Q: What is the target, and where does the binder sit?

A: It is a bacterial HTH deoR-type domain-containing protein. The binder, a nanobody, covers a site made of helices, loops and part of a strand. All structures and changes in binding here come from prediction, not measurement.

Q: The target sequence is: MRGQLNPRQEKALLRMYQEGPEGFKGGMSAEKYIRIAETSRATATRDLQNLVELGALKRKGNLKTTRYYLPHERETADDQA

The starting nanobody is: QVQLVESGGGLVQAGGSLRLSCTASGRTSSKMTFAWFRQAPGKEREFLATVYGNGGATYYMDSVKGRFTISRDKGKNTVYLQMDSLKPEDTAVYYCTASDPNSPDDAYWGQGTQVTVSS

Modelled complex:
């Protein structure tokens, strides 16, 4: 495994970090990735899954609600228990 | 839980170098992704660089690319930020963060280490 990012993935991560330290409000969707990277849905799905496997993104939600987040998170998640 | 301790901060003249260390302890994982952020007075916390947990790829913001280098030791529990060609604008508290991408838990953060770059 090379563990290197491809140009599509680099472009998407840059856009997320340009938004702020936590990326896009509501996370990155596959549709947004497709637009940023100008690619097919099949490629976007593979790219996003690879980013999750690398540790570059966290996947949350399921099926229609799947969103991808930068791994840096807020302290308040634990306070709502 | 995981505890992160940063070290290596201090006072340095412009043009100088520092190396920050971040050591993780507790229930650590070899697959954790580490990153460095900084926060200058009156500013929002700023992402600088990351090293991903699986495979070790790195990613840098343009503001530090070429001057800062993130690296990870062979045991994968210590991460470094080598800072060269320091400028007064790099003055900030530097924070290490670690996250397990396969866990729903929030990222872990250190308490920070002060870096002051004098002109």
């Amino acid at each position: 495994m090379r563990g290197q990012l491809n140009p599509r993935q680099e472009k998407a991560l840059l856009r997320m970090y340009q938004e702020g330290p936590e990326g896009f409000k509501g996370g990155m969707s596959a549709e947004k990735y497709i637009r940023i990277a100008e690619t097919s849905r099949a490629t976007a799905t593979r790219d996003l899954q690879n980013l999750v496997e690398l540790g570059a993104l966290k996947r949350k939600g399921n099926l229609k609600t799947t969103r991808y987040y930068l791994p840096h998170e807020r302290e308040t998640a634990d306070d709502q228990a | 839980q995981v505890q992160l301790v940063e070290s290596g901060g201090g006072l340095v003249q412009a043009g100088g170098s520092l190396r920050l260390s971040c050591t993780a302890s507790g229930r650590t994982s070899s697959k954790m992704t580490f990153a460095w952020f900084r926060q200058a007075p009156g500013k929002e916390r700023e992402f600088l660089a990351t090293v991903y947990g699986n495979g070790g790829a790195t990613y840098y913001m343009d503001s530090v690319k070429g001057r800062f280098t993130i690296s990870r030791d062979k045991g994968k529990n210590t991460v470094y930020l080598q800072m060269d060609s320091l400028k007064p604008e790099d003055t900030a508290v530097y924070y290490c963060t670690a996250s397990d991408p396969n866990s729903p838990d929030d990222a872990y953060w250190g308490q920070g280490t002060q870096v002051t770059v004098s002109s």

Numbering runs sequentially along each chain, with no antibody scheme. How do the two meet?

A: The binder's CDR2 lies against target L5, L13, Y17 and L54, while CDR1 hydrogen-bonds to the backbone of target G55. CDR3 reaches target K58 and P71 through E73, and framework phenylalanines touch target Y17, P21 and H72. Each variant edits the parent, the best nanobody so far, and is compared with it.

Q: What does Y52→F + P104→S do?

A: It is predicted to strengthen binding and becomes the parent. In CDR2, F52 keeps the tyrosine's contacts with target L5, L54 and A56, a nonpolar patch that may prefer a ring without a hydroxyl. CDR3 position 104 has no lasting contact either way, though its edit could contribute.

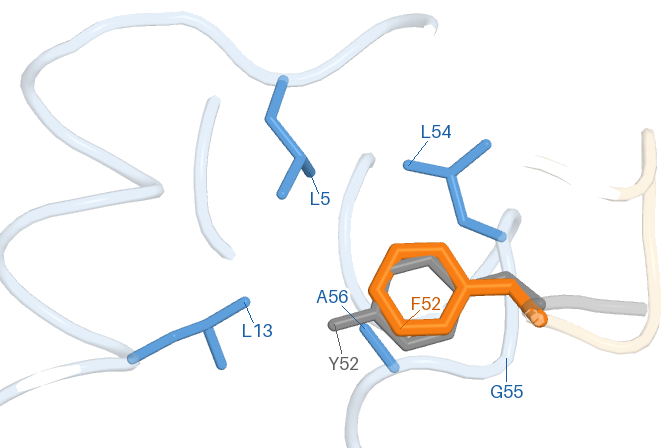
Y52→F beside target L5, L54 and A56, with the old side chain gray, the new one orange and target residues blue. The close-ups each come from a single predicted structure, whose polar contacts are dashed; the text counts only contacts that most of the models share.

Q: And F52→N + N54→K?

A: This pair is strongly disfavored by the calculation. It removes the ring from that patch and replaces binder N54, which hydrogen-bonds to the backbones of target E53 and L54. The variant cannot be placed reliably, so disrupted CDR2 anchoring is only an inference.

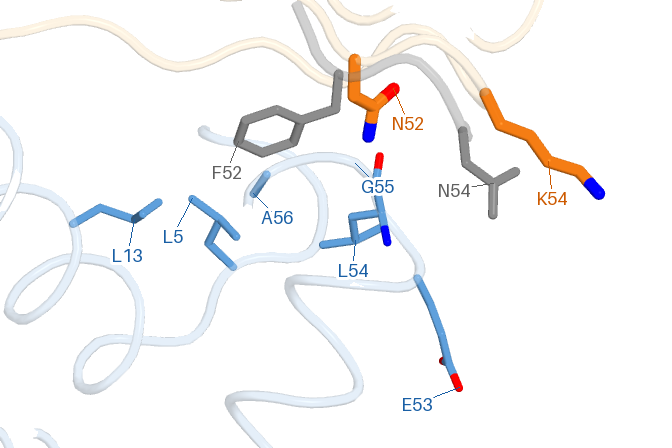
F52→N + N54→K laid onto the parent's pose, near target L5, E53 and L54.

Q: How does T33→W + T50→M fare?

A: It is expected to reduce affinity sharply. In CDR1, W33 keeps the bond to target G55 and adds contact with A56, P71 and H72. In CDR2, M50 presses against target L13 and Y17, where threonine had little contact. But the binder shifts, and CDR2 loses bonds to target E53 and L54, suggesting that the added bulk displaces it.

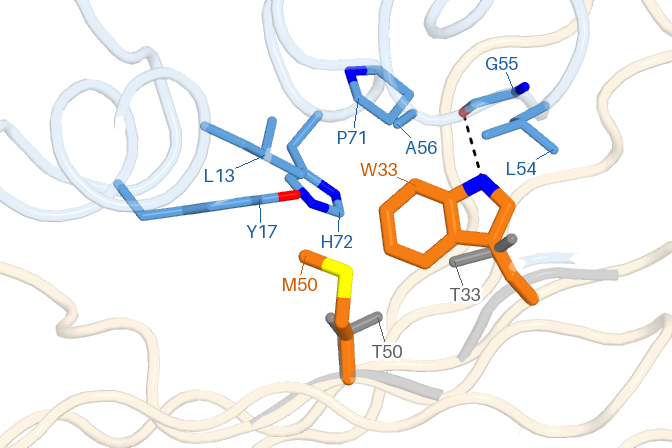
T33→W + T50→M near target Y17, G55 and H72, with the parent laid onto the new pose.

Q: What about T33→Y + D105→E?

A: That is computed to be highly unfavorable. Y33 trades the bond to target G55 for bonds to Y17 and H72, while CDR3 position 105 loses its backbone bond to target K58. Binder F52 also leaves target L54. The new bonds apparently cannot repay these losses.

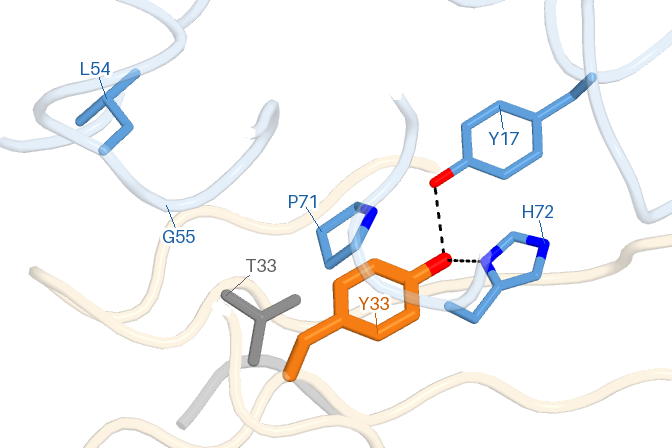
T33→Y among target Y17, G55, P71 and H72.

Q: What happens with T97→V + S99→D?

A: Binding is predicted to weaken greatly. In the parent's CDR3, T97 rests against target H72, and S99 hydrogen-bonds to target K58 and the P71 backbone. Aspartate cannot donate a hydrogen bond as serine does, which may matter, but there is no dependable pose to show it.

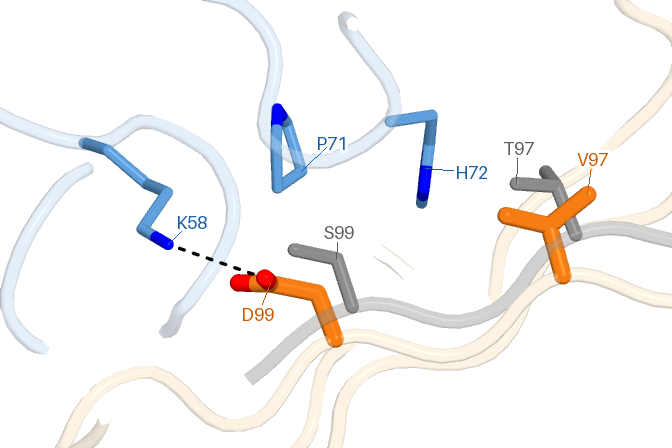
T97→V + S99→D beside target K58, P71 and H72.

Q: And T58→P + D106→E?

A: It is predicted to be tolerated, with no clear gain, so the parent stays. CDR2 position 58 makes no persistent contact in either form. In CDR3, D106 touches target R74 and E75, whereas E106 lies against E75, keeping a negative charge beside an acidic neighbor.

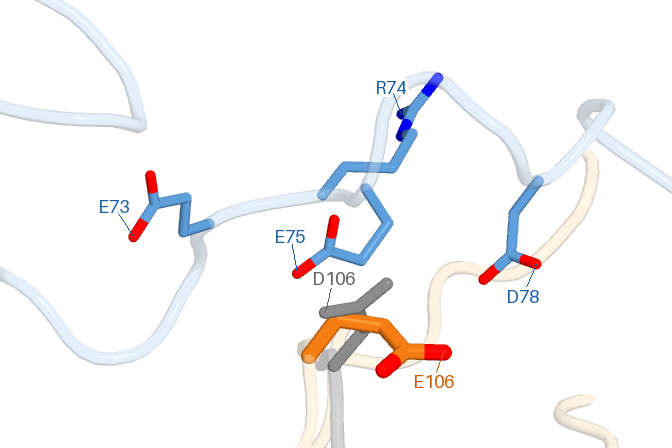
D106→E near target E73, R74 and E75.

Q: How about T33→N + D106→G?

A: The calculation heavily disfavors it. N33 still bonds to target G55, but G106 only grazes the target's E73 to E75 stretch. Binder N54 also loses its backbone bond to target L54, and binder S99 its bond to target K58, so the damage seems to spread beyond the edited sites.

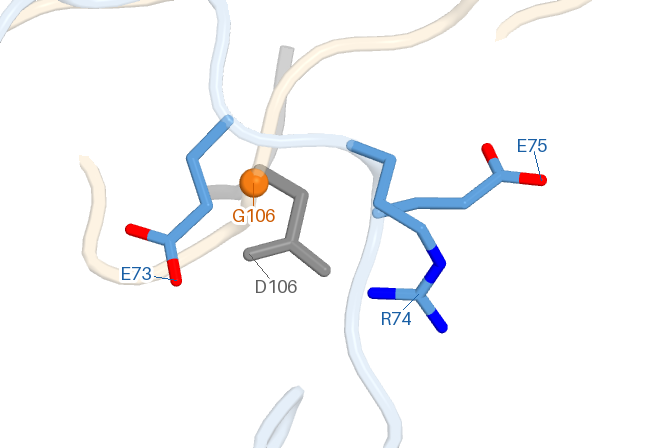
D106→G beside target E73, R74 and E75.

Q: What comes of A57→H + T58→D?

A: These CDR2 edits are expected to reduce affinity. H57 reaches target Q4 and L5, where alanine made scant contact, and D58 stays unengaged. The contacts do not explain the loss.

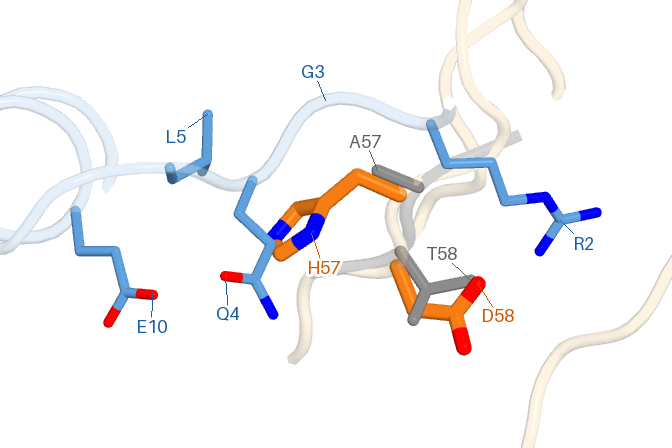
A57→H + T58→D near target Q4, L5 and E10.

Q: And A57→I + D106→N?

A: This variant is predicted to be advantageous, and both edits carry forward. Unlike alanine, I57 fits against target Q4, L5 and L54, plausibly extending the nonpolar contact beside binder F52. N106 touches target E73 as well as R74 and E75, and losing the charge may ease repulsion from those glutamates. Either edit could be responsible.

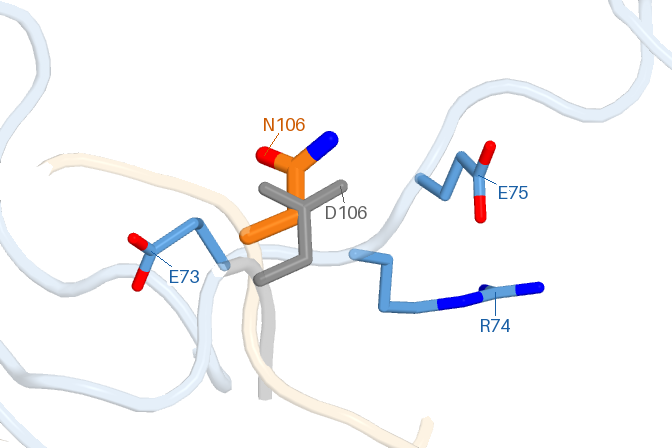
D106→N alongside target E73, R74 and E75.

Q: What does I57→Y + Y59→W do?

A: It is computed to be unfavorable. Y57 exchanges target Q4 and L5 for R2 and G3. Also in CDR2, W59 keeps the tyrosine's packing but loses its hydrogen bonds to the backbones of target E10 and L14. A new contact between framework R45 and target P21 apparently does not compensate.

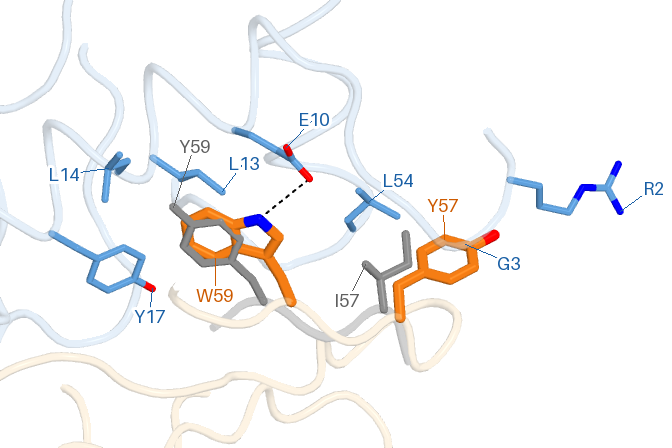
I57→Y + Y59→W with target R2, G3, E10, L14 and Y17.

Q: What about D100→R + P101→V?

A: This CDR3 pair is expected to enhance affinity and joins the parent. R100 keeps the backbone bond to target K58, and V101 settles against target G55, which proline only brushed. Binder N106 gains a bond to the target R74 backbone, while binder D105 loses its bond to K58. The loop may sit better, though neither edit is isolated.

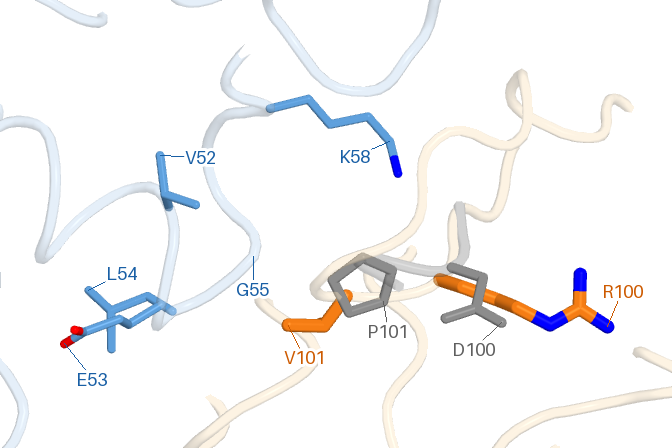
D100→R + P101→V near target G55 and K58.

Q: How does T33→P + A107→G turn out?

A: It is predicted to be severely damaging. Proline, with neither a hydroxyl nor a backbone NH, loses the bond to target G55. In CDR3, G107 gives up alanine's contact with target H72 and its backbone pairing with E73, perhaps through added flexibility. Binder N106 and framework W109 lose hydrogen bonds too, although D105 regains its bond to target K58.

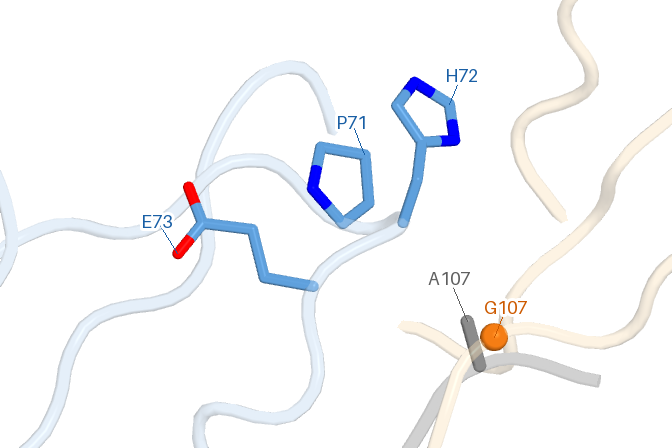
A107→G beside target P71, H72 and E73.

Q: And S103→V + A107→T?

A: Together they are predicted to weaken binding. CDR3 position 103 loses its backbone bond to target K58. T107 bonds to target K58 and P71 but no longer pairs with the E73 backbone, and binder N106 lets go of target R74. The branched side chain may push this stretch out of alignment.

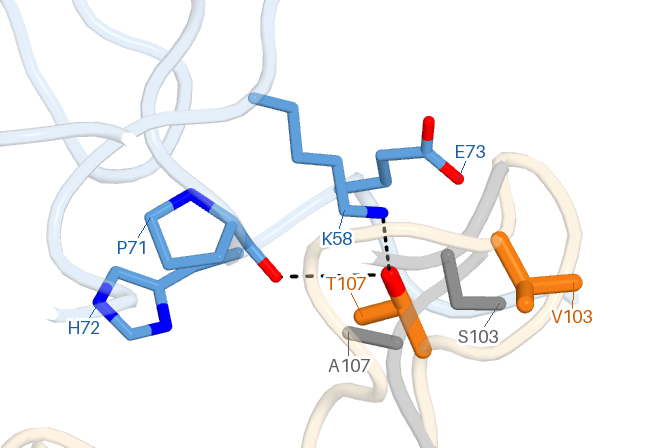
S103→V + A107→T near target K58, P71, H72 and E73.

Q: What follows from Y59→F + N102→P?

A: The effect is computed to be roughly neutral, and the parent is kept. F59 loses the bonds to target E10 and L14, but its ring still lies against that helix. CDR3 position 102 gives up a faint contact with target V52, and binder S99, R100 and S103 lose their bonds to target K58. These bonds may be dispensable, or offset by something the contacts do not show.

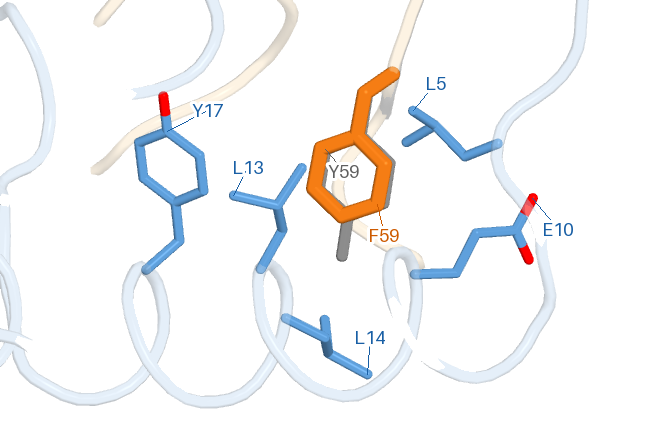
Y59→F among target L5, E10, L13, L14 and Y17.

Q: How about N106→D + A107→V?

A: It is disfavored by the calculation. D106 leaves target R74 and E75, possibly repelled by the nearby glutamates. V107 still touches target H72 but loses the backbone pairing with E73. Binder W109 also parts from target H72, and binder R100 loses its bond to target K58.

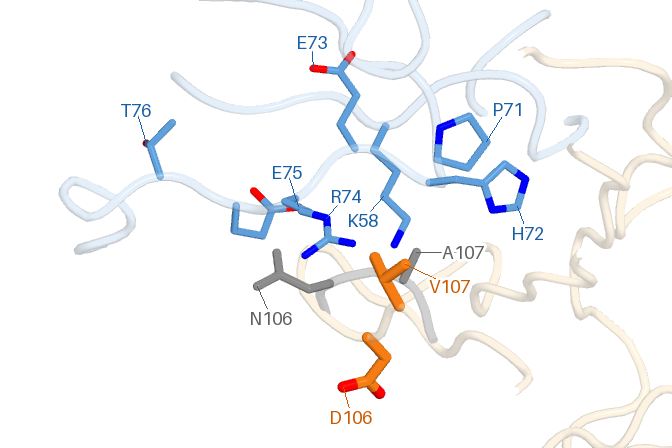
N106→D + A107→V near target H72, E73, R74 and E75.

Q: And T33→K + N54→S?

A: Affinity is expected to fall steeply. Both parent residues hydrogen-bond to the target backbone between E53 and G55, and a long lysine and a shorter serine may fit that geometry poorly. The modelled placement is too uncertain to reveal new contacts.

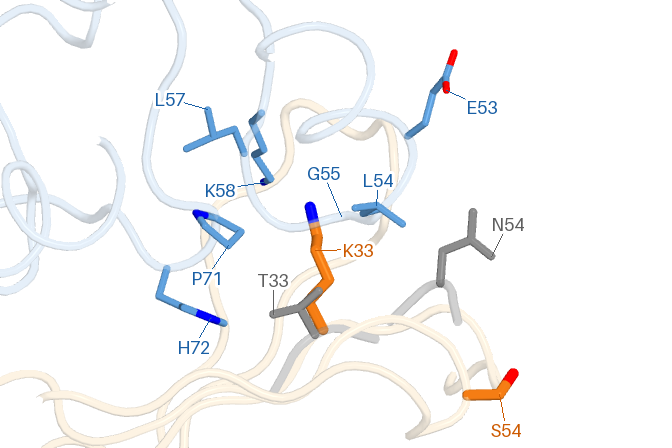
T33→K + N54→S near target E53, L54 and G55.

Q: Which design comes out best overall?

A: The one carrying Y52→F + A57→I + D100→R + P101→V + P104→S + D106→N. It is predicted to bind far more strongly than the start, with a confidently modelled interface.

Its sequence is: QVQLVESGGGLVQAGGSLRLSCTASGRTSSKMTFAWFRQAPGKEREFLATVFGNGGITYYMDSVKGRFTISRDKGKNTVYLQMDSLKPEDTAVYYCTASRVNSSDNAYWGQGTQVTVSS

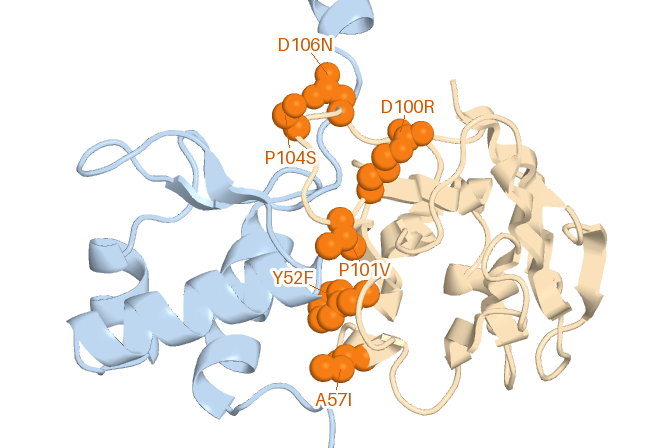
The whole final complex, with the target pale blue, the binder pale orange and side chains that differ from the start as orange spheres.

Q: So what does this target want from a binder?

A: The predictions favor nonpolar side chains, F52 and I57, against target L5 and L54, and an aromatic ring at binder position 59 along target L13 and Y17. They also favor short polar residues that bond to exposed target backbone: binder T33 and N54 at target E53 to G55, and binder S99 at target P71. Elsewhere in CDR3, the preferred design has V101 against target G55, neutral N106 beside the target's glutamates, and small A107 pairing with the target E73 backbone.

The calculations argue against replacing binder T33, N54 or A107, and against larger rings at binder positions 57 and 59, although edits always come in pairs, so individual blame is uncertain. Above all, they disfavor added bulk that gains contacts at the cost of existing bonds to the target backbone.